# Interface mutations in a minibinder against a CMP/dCMP-type deaminase domain

The target is a CMP/dCMP-type deaminase domain-containing protein. The site spans several helices and adjoining loops, where exposed hydrophobic side chains lie among polar and charged ones.

Target sequence: MMLDYALEKCREIPYVKHRQRVYSVITDKRGRIISESQNMYGKTHPVQKRYSLKAGLSDLRCEMHSELRSIILSKGKGYRIYVARVGADGRPLDAYPCPTCQMAINDHGKLKEVIVSIGK

Starting minibinder, 91 residues: GFKEFEADLDTIFSFMDLLQAGLLPSVDEMERVANEMSANTSPETQEYFRDLVAAWKEARPKSPEEAMYIAIKHLFEQQEKVVAADEAANN

This is the structural model for those sequences.
């Protein structure tokens, strides 16, 4: 149920070619939302843009921004994290935490369950 | 306060994106970029970047993964300080 909420929120993110849509929700044990966040592309620092252009990278990934932002916004609270990702057509895609996001989940210390969307 | 730190998260994440992409090949370059990116951020965020650079100089990480691990640990440390200070100011 909460994963379905996260998927719908994820579908509300405007699609941009070559950008991923990821949404994260942290809840307490009773399922109440503590924090939530989407990934954000529109606030890229000018220094980041300069380095990306020099390297031939037109679009740096920010999947960890969704999980990491929701984790910071939780202020150390929460029991469970949901991560949703959708493709261009709104179908679920695999949202397994990358190694960096797994580090953040581990360092939070209280997130006992990680529930992710699965691509079919 | 926490709101100012929260507003700076996009800058912190932009820096982490550079680190994850392998575009900051040395501690000297990491320090230069950290100073440039943090210049107009809140004191709490400037402290994060200073502490992070100091930790990298001491640890001398040997891989991007180790460098990112240090960055994540320091982010949580800074978040704890900011939350505690914000709660004290509002009490």
């Amino acid at each position: 149920m909460m994963l379905d909420y996260a998927l719908e929120k994820c579908r509300e993110i405007p699609y941009v070619k070559h950008r991923q849509r990821v949404y994260s929700v942290i809840t307490d044990k009773r399922g109440r939302i503590i924090s939530e966040s989407q990934n954000m592309y529109g606030k890229t620092h000018p220094v980041q843009k300069r380095y990306s252009l020099k390297a031939g990278l037109s679009d740096l990934r920010c999947e960890m921004h969704s999980e990491l932002r929701s984790i910071i916004l939780s202020k150390g609270k929460g029991y469970r994290i949901y991560v949703a990702r959708v493709g261009a057509d709104g179908r679920p895609l695999d949202a397994y935490p990358c190694p960096t996001c797994q580090m953040a989940i581990n360092d939070h210390g209280k997130l006992k369950e990680v529930i992710v969307s699965i691509g079919k | 306060g926490f709101k100012e730190f929260e507003a700076d998260l996009d800058t912190i994440f932009s820096f982490m994106d550079l680190l994850q992409a392998g575009l900051l090949p040395s501690v000297d370059e990491m320090e230069r970029v950290a100073n440039e990116m943090s210049a107009n951020t809140s004191p709490e965020t400037q402290e994060y970047f200073r502490d992070l650079v100091a930790a990298w100089k001491e640890a001398r990480p040997k891989s991007p993964e180790e460098a990112m691990y240090i960055a994540i640990k320091h982010l949580f440390e800074q978040q704890e300080k900011v939350v505690a200070a914000d709660e004290a100011a509002n009490n």

All structures and binding outcomes here come from computation, and none from experiment. Each mutant is compared with the parent sequence, meaning the best design up to that point. Positions refer to the binder, while residues named by letter and number belong to the target unless marked as the binder's.

## Contacts with R50 and D107

The first mutant changes Q to M at position 20, which grazes M64 and T100, and E to Q at position 36, which lies against V47 and forms a salt bridge with R50. Introducing both gives a predicted decline in binding. The methionine finds no stable partner, the glutamine keeps only V47, and binder D17 loses its hydrogen bond to Q48. Removing the charge opposite R50 is a plausible cause.

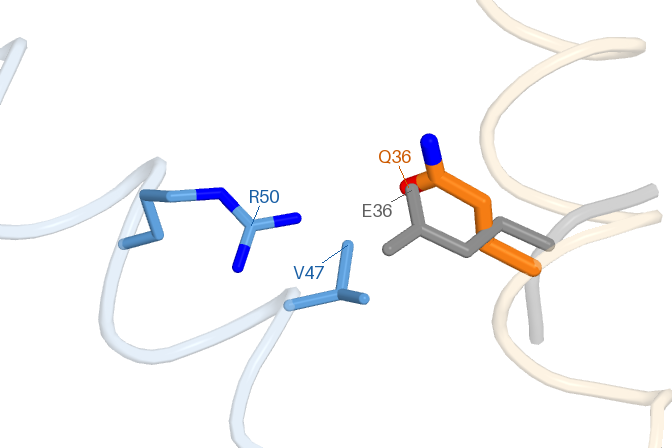
E to Q at position 36 beside V47 and R50, with the old side chain gray, the new one orange and target residues blue. The close-ups each come from a single predicted structure, whose polar contacts are dashed; the text goes by what most predictions agree on, which may be fewer bonds.

In binder helix 4, F to N at position 76 replaces a ring contacting I71, A104, D107 and H108, while Q to I at position 79 replaces an amide bonded to the I72 backbone. The model estimates that the pair boosts binding, and this mutant becomes the parent sequence. The asparagine hydrogen-bonds to D107 and the isoleucine rests on I72, while the R69 salt bridge passes from binder D10 to binder E6. Either mutation, or this rearrangement, could supply the gain.

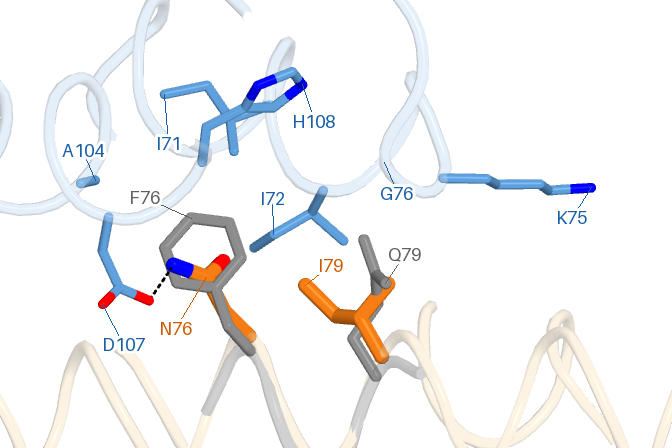
F to N at position 76 and Q to I at position 79, near I71, I72, A104, D107 and H108.

## Helix 1 opposite Q48 and R69

The next mutant combines D to N at position 10, D to W at position 17 and E to M at position 65. The old residues respectively touch G42, hydrogen-bond to Q48 and brush M103. On this prediction, binding would be about the same, so the parent sequence stays. The asparagine bonds to the K43 backbone, the tryptophan meets Q48 and L60, and the methionine meets M103. These additions may merely offset the lost Q48 bond.

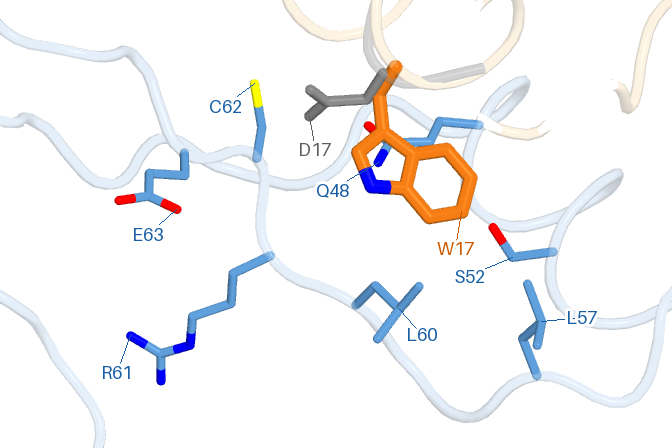
D to W at position 17, with Q48, L60 and neighboring target residues.

S to L at position 14 and D to M at position 17 replace hydrogen-bond partners of Q48, and I to L at position 79 alters a contact with I72. If these are introduced, the predicted verdict is severe impairment. No reliable binding arrangement emerges, so new contacts cannot be assigned. Nonpolar side chains may leave the Q48 amide unsatisfied.

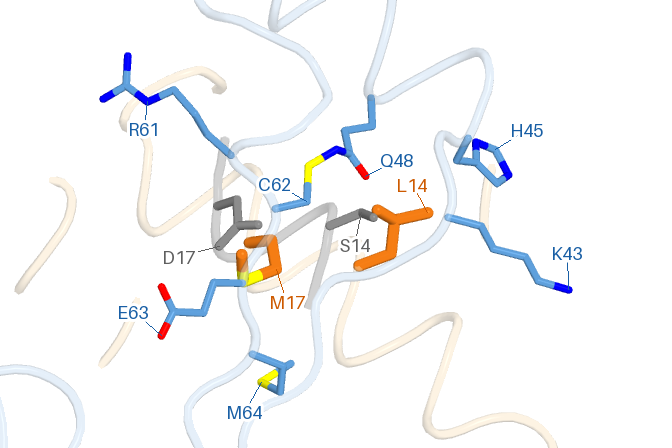
S to L at position 14 and D to M at position 17, near H45, Q48 and C62.

E to M at position 6 replaces a residue that pairs with R69 and touches L73. It comes with W to L at position 56, which has no stable target contact, and V to A at position 83, against K75. The computed result is a decline in binding. The methionine lies on I72 and L73, and the alanine retains K75. Losing the R69 salt bridge may outweigh new ones from binder D86 and E87 to K75 and K77.

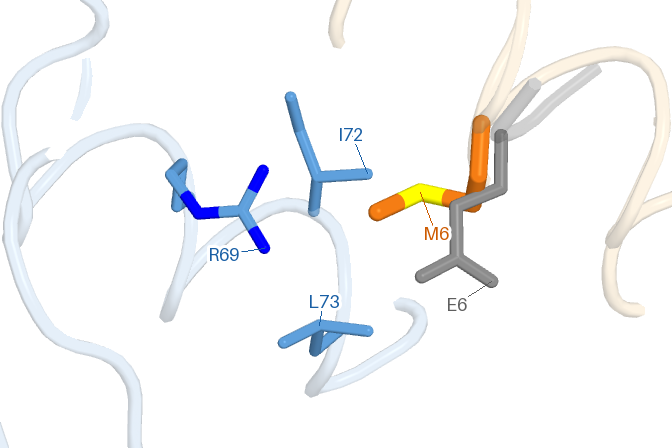
E to M at position 6 beside R69, I72 and L73.

## The Y51 patch and the surface around L68

L to V at position 18 shortens a residue touching Q48 and Y51, and E to D at position 29 shortens a hydrogen-bond partner of Y51. I to Y at position 72 enlarges a residue set among L68, T100, M103 and A104. The model estimates that binding is greatly diminished, and it cannot place the binder reliably. The shorter side chains may fail to reach Y51, or the tyrosine may be too bulky.

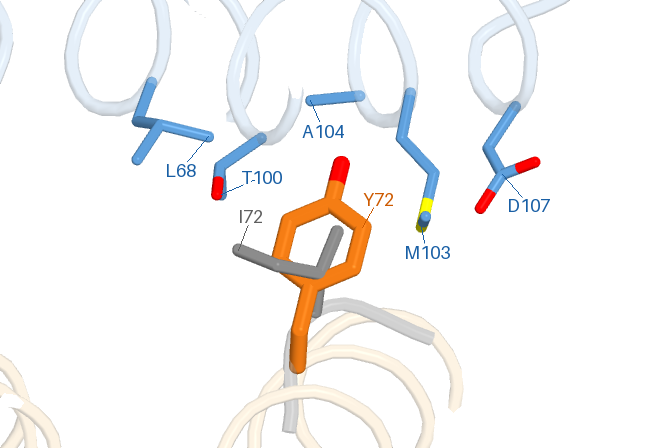
I to Y at position 72 among L68, T100, M103, A104 and D107.

Another mutant tries I to T at position 72, on that same surface, with S to F at position 14, bonded to Q48, and L to F at position 23, loosely touching Y51 and A55. On this prediction, binding would be much weaker. The complex is left undefined. A ring may crowd the serine's space, and threonine offers less nonpolar surface than isoleucine.

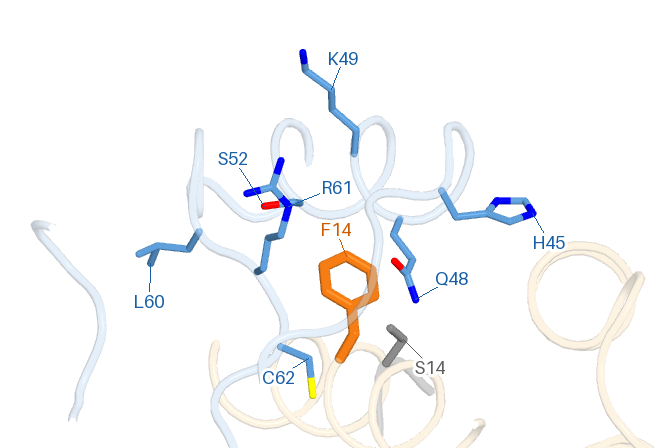
S to F at position 14, with H45, Q48, L60 and C62.

## Polar contacts and the I72 edge

M to S at position 37 alters a contact with H45 and V47, E to Y at position 65 a faint one with M103, and N to V at position 76 the hydrogen bond to D107. With all three introduced, the modelled verdict is severe impairment. No dependable complex forms. Serine lacks methionine's reach and valine's side chain cannot hydrogen-bond, so separate parts of the interface may loosen together.

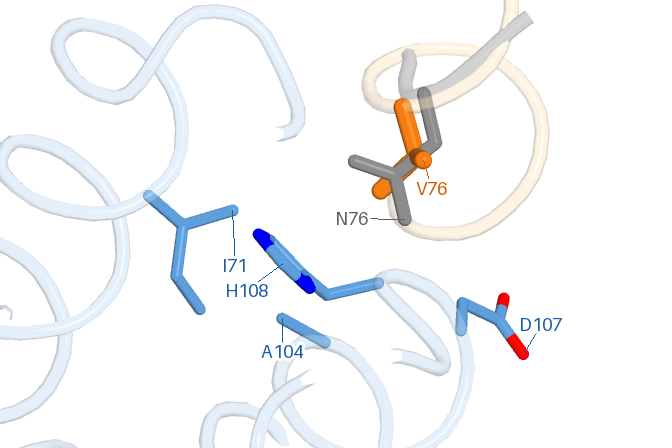
N to V at position 76 beside I71, A104, D107 and H108.

F to D at position 2 replaces a ring lying on I72, L73 and K75. Alongside it are S to A at position 14, the Q48 partner, and K to R at position 73, which skims D107. Introducing them gives a steep predicted decline, with the binder's placement uncertain. A carboxylate probably suits the hydrophobic I72 and L73 poorly, and alanine lacks the hydroxyl that bonds to Q48.

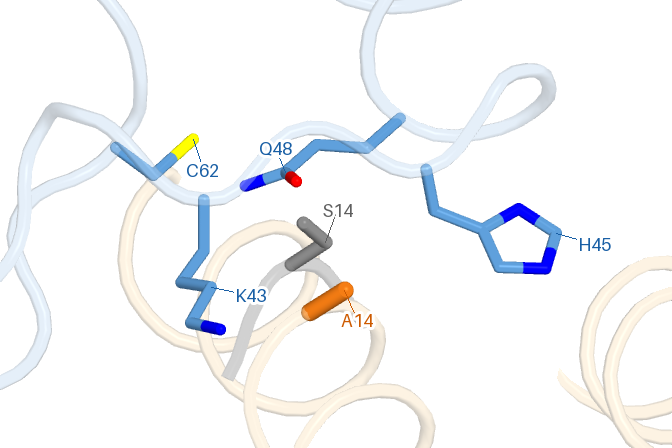
S to A at position 14 near K43, H45, Q48 and C62.

The following mutant carries E to L at position 6, the R69 partner, L to Y at position 23, at the fringe of Y51 and A55, and I to Y at position 79, on I72. The model estimates sharply diminished binding and yields no trustworthy arrangement. Lost charge pairing and added bulk are both possible causes.

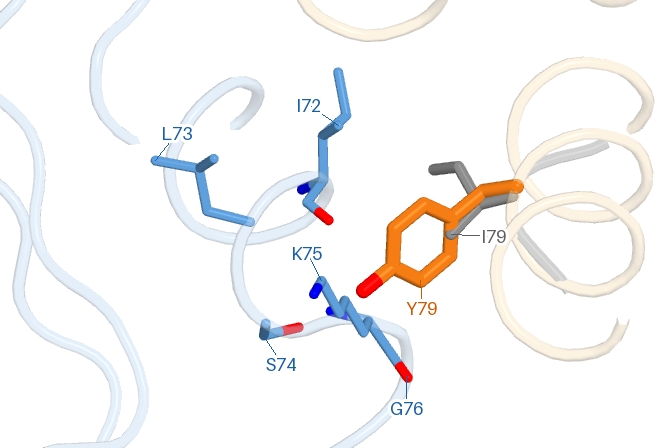
I to Y at position 79, laid onto the parent's pose near I72, L73 and K75.

## The H45 loop and the H108 patch

S to N at position 14 and N to F at position 76 replace the partners of Q48 and D107, while H to Q at position 74 changes a residue without lasting target contact. On this prediction, binding would be weaker. The new asparagine bonds to the K43 backbone and touches H45, Q48 and C62, and the phenylalanine recovers its original contacts. The cost may lie in the lost Q48 hydrogen bond, although the R69 salt bridge and the contact between position 72 and L68 also disappear.

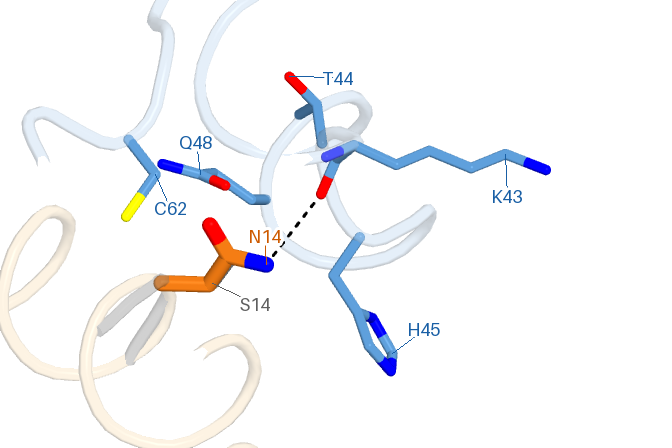
S to N at position 14 among K43, T44, H45, Q48 and C62.

N to F at position 76, opposite D107, is next combined with T to V at position 11, which grazes H45, and D to N at position 17, bonded to Q48. If these are introduced, the predicted verdict is improvement, and all three enter the parent sequence. The valine settles against H45, the asparagine meets C62 and bonds to the E63 backbone, and the ring covers I71, A104, D107 and H108. Unlike aspartate, asparagine can donate side-chain hydrogen bonds, which may suit this loop. Because the preceding mutant shares the phenylalanine, the accompanying mutations account for their different outcomes.

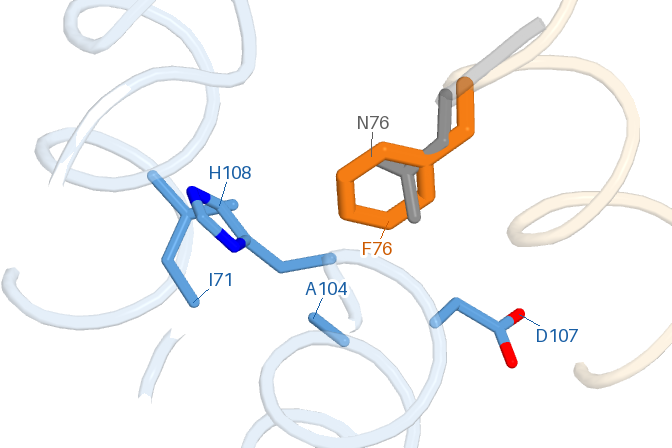
N to F at position 76 beside I71, A104, D107 and H108.

## Helix 1 across M64 and L68

F to D at position 13 replaces a ring spanning M64, L68, R69 and I72. L to Q at position 23 and V to N at position 33 both alter contacts with Y51. The computed result is a large decline in binding. The aspartate keeps only M64, the glutamine hardly reaches Y51 and A55, and the asparagine shifts to V47. Binder E29 also loses its bond to Y51. Polar replacements appear to weaken both hydrophobic patches.

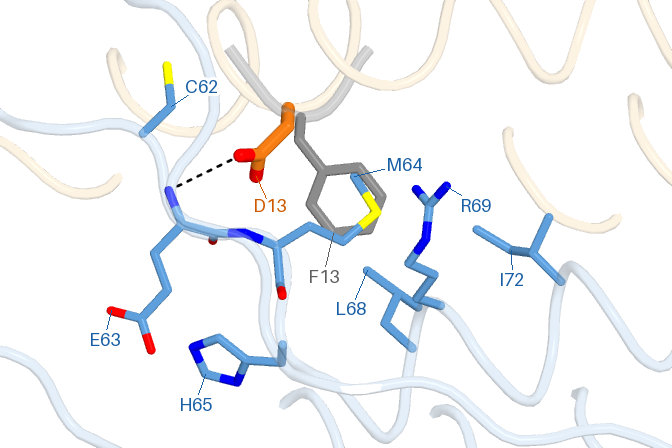
F to D at position 13, with M64, H65, L68, R69 and I72.

F to D at position 13 recurs with P to I at position 25, which brushes Y51, and V to M at position 83, on K75. The model estimates that binding is again greatly diminished. The aspartate touches M64 and bonds to its backbone, the isoleucine has no stable partner, and the methionine keeps K75. A similar loss with different companions points to the missing ring, though neither mutant isolates it.

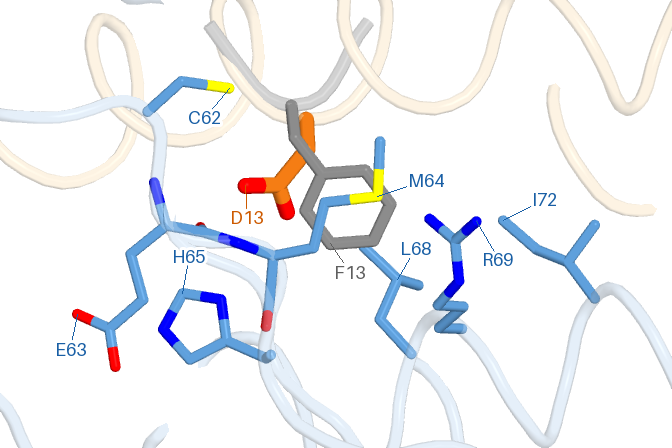
F to D at position 13 beside target residues C62 to H65, L68, R69 and I72.

## Helix 4 along I71 and I72

I to N at position 79 changes a residue touching I72 and K75. It joins W to L at position 56 and H to Q at position 74, neither in stable contact with the target. On this prediction, binding would be stronger, and the mutant becomes the parent sequence. The asparagine stays on I72, and the other two still make no lasting contact. In helix 1, binder D10 pairs with R69, binder N17 bonds to Q48, and binder F13 trades M64 and I72 for H65. The mutated residues' own contacts do not explain the gain, which may reflect a reseating of the binder.

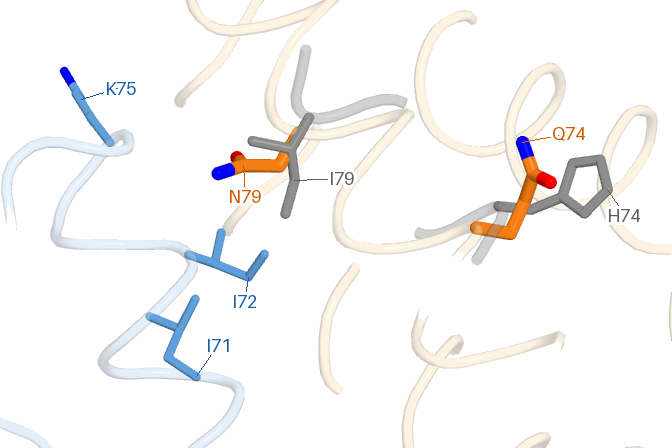
I to N at position 79 and H to Q at position 74, with I71, I72 and K75.

The next mutant has L to Y at position 23, on Y51 and A55, L to A at position 75, on I72, and F to R at position 76, now among L68, I71, I105 and H108. With these introduced, the predicted verdict is severe impairment. The tyrosine and alanine keep the same partners, but the arginine leaves the ring's site for a salt bridge with D107. Binder F2 and L9 both lose I72. The new charge pair apparently cannot repay the lost hydrophobic packing.

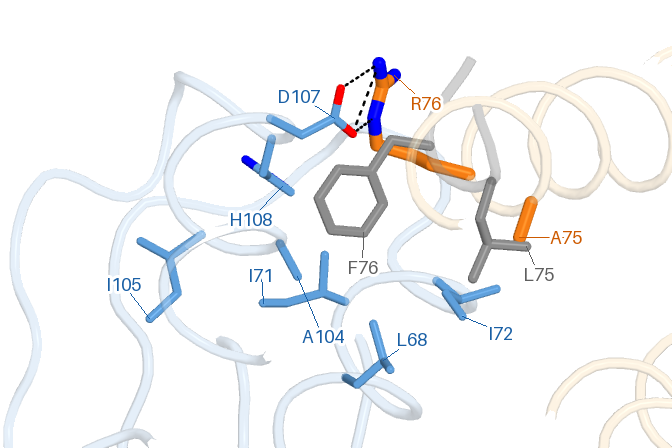
F to R at position 76 and L to A at position 75, near L68, I71, I72, D107 and H108.

F to R at position 76 is also tried with Y to L at position 69, which touches M103 and A104 and bonds to D107, and E to P at position 80, bonded to H108. Introducing them gives a steep computed decline, with no well-defined complex. Besides removing the ring and these hydrogen bonds, the mutations put a proline in helix 4, which may distort it.

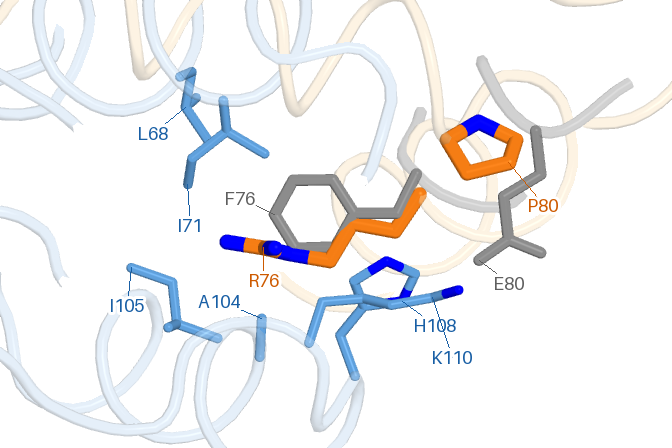
F to R at position 76 and E to P at position 80, laid onto the parent's pose near L68, I71, I105 and H108.

V to W at position 33 enlarges a residue on Y51, and F to N at position 76 replaces the ring between L68 and H108. The model estimates greatly diminished binding. The tryptophan touches V47 and bonds to Y51, while the asparagine contacts D107 without its earlier hydrogen bond. Binder D10, V11 and F13 lose R69, H45 and H65, respectively. Since the same asparagine belongs to an earlier improvement, either its effect depends on context or the tryptophan displaces helix 1.

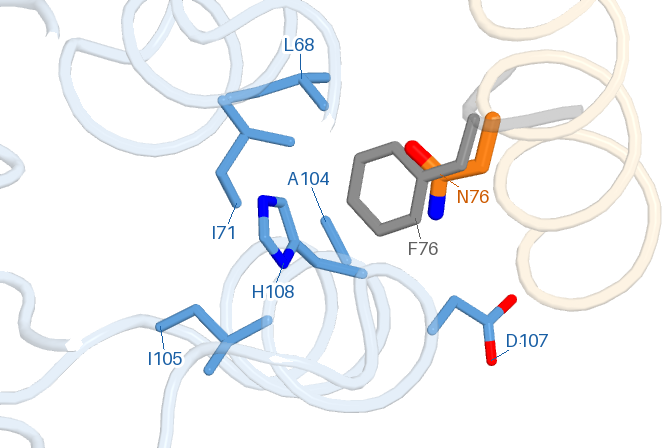
F to N at position 76 among L68, I71, A104, I105, D107 and H108.

## The basic residues K43 and R69

D to W at position 10 replaces the salt-bridge partner of K43 and R69. It comes with M to Q at position 68, which skims C62 and T100, and N to V at position 79, on I72. On this prediction, binding would be weaker. The tryptophan spreads over M40, Y41, G42, C62 and M64, the glutamine meets T100, and the valine keeps I72. Binder E6 takes over R69, but binder N17 loses its Q48 bond and binder F13 loses H65 and R69. The broader packing seems to be worth less than the contacts it displaces.

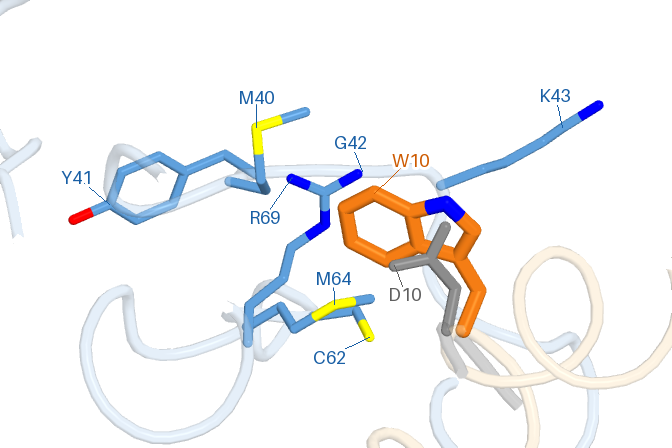
D to W at position 10, with M40, Y41, G42, K43, C62, M64 and R69.

## The interface as a whole

The best design is the last parent sequence, which has a confidently modelled interface and is predicted to bind far better than the start. It carries T to V at position 11, D to N at position 17, W to L at position 56, H to Q at position 74 and Q to N at position 79.

Final sequence: GFKEFEADLDVIFSFMNLLQAGLLPSVDEMERVANEMSANTSPETQEYFRDLVAALKEARPKSPEEAMYIAIKQLFEQNEKVVAADEAANN

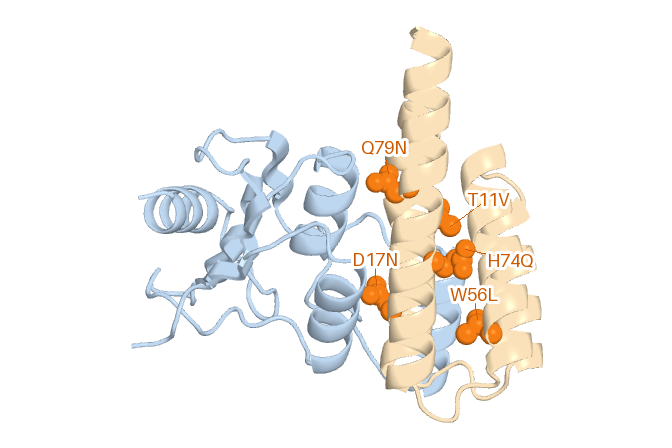
The final complex, with the target pale blue, the binder pale orange and side chains that differ from the start as orange spheres.

The predictions favor a hydrophobic face on binder helices 1 and 4. Phenylalanines at positions 13 and 76 and isoleucine at 72 surround L68, while nonpolar residues at 2, 9 and 75 cover I72. Aliphatic residues at 18, 23, 24 and 33 meet Y51, and valine at 11 meets H45. The favored polar residues are serine at 14 and asparagine at 17 near Q48, acids at 10 facing K43 and R69 and at 36 facing R50, and hydrogen-bond partners at 29, 69 and 80 for Y51, D107 and H108.

The predictions disfavor mutants that put charge in place of the rings at positions 2, 13 or 76, replace serine 14 or isoleucine 72, or introduce proline into helix 4. Positions 76 and 79 can each accept asparagine in some settings. Because every mutant carries several mutations, these preferences remain inferences from combinations.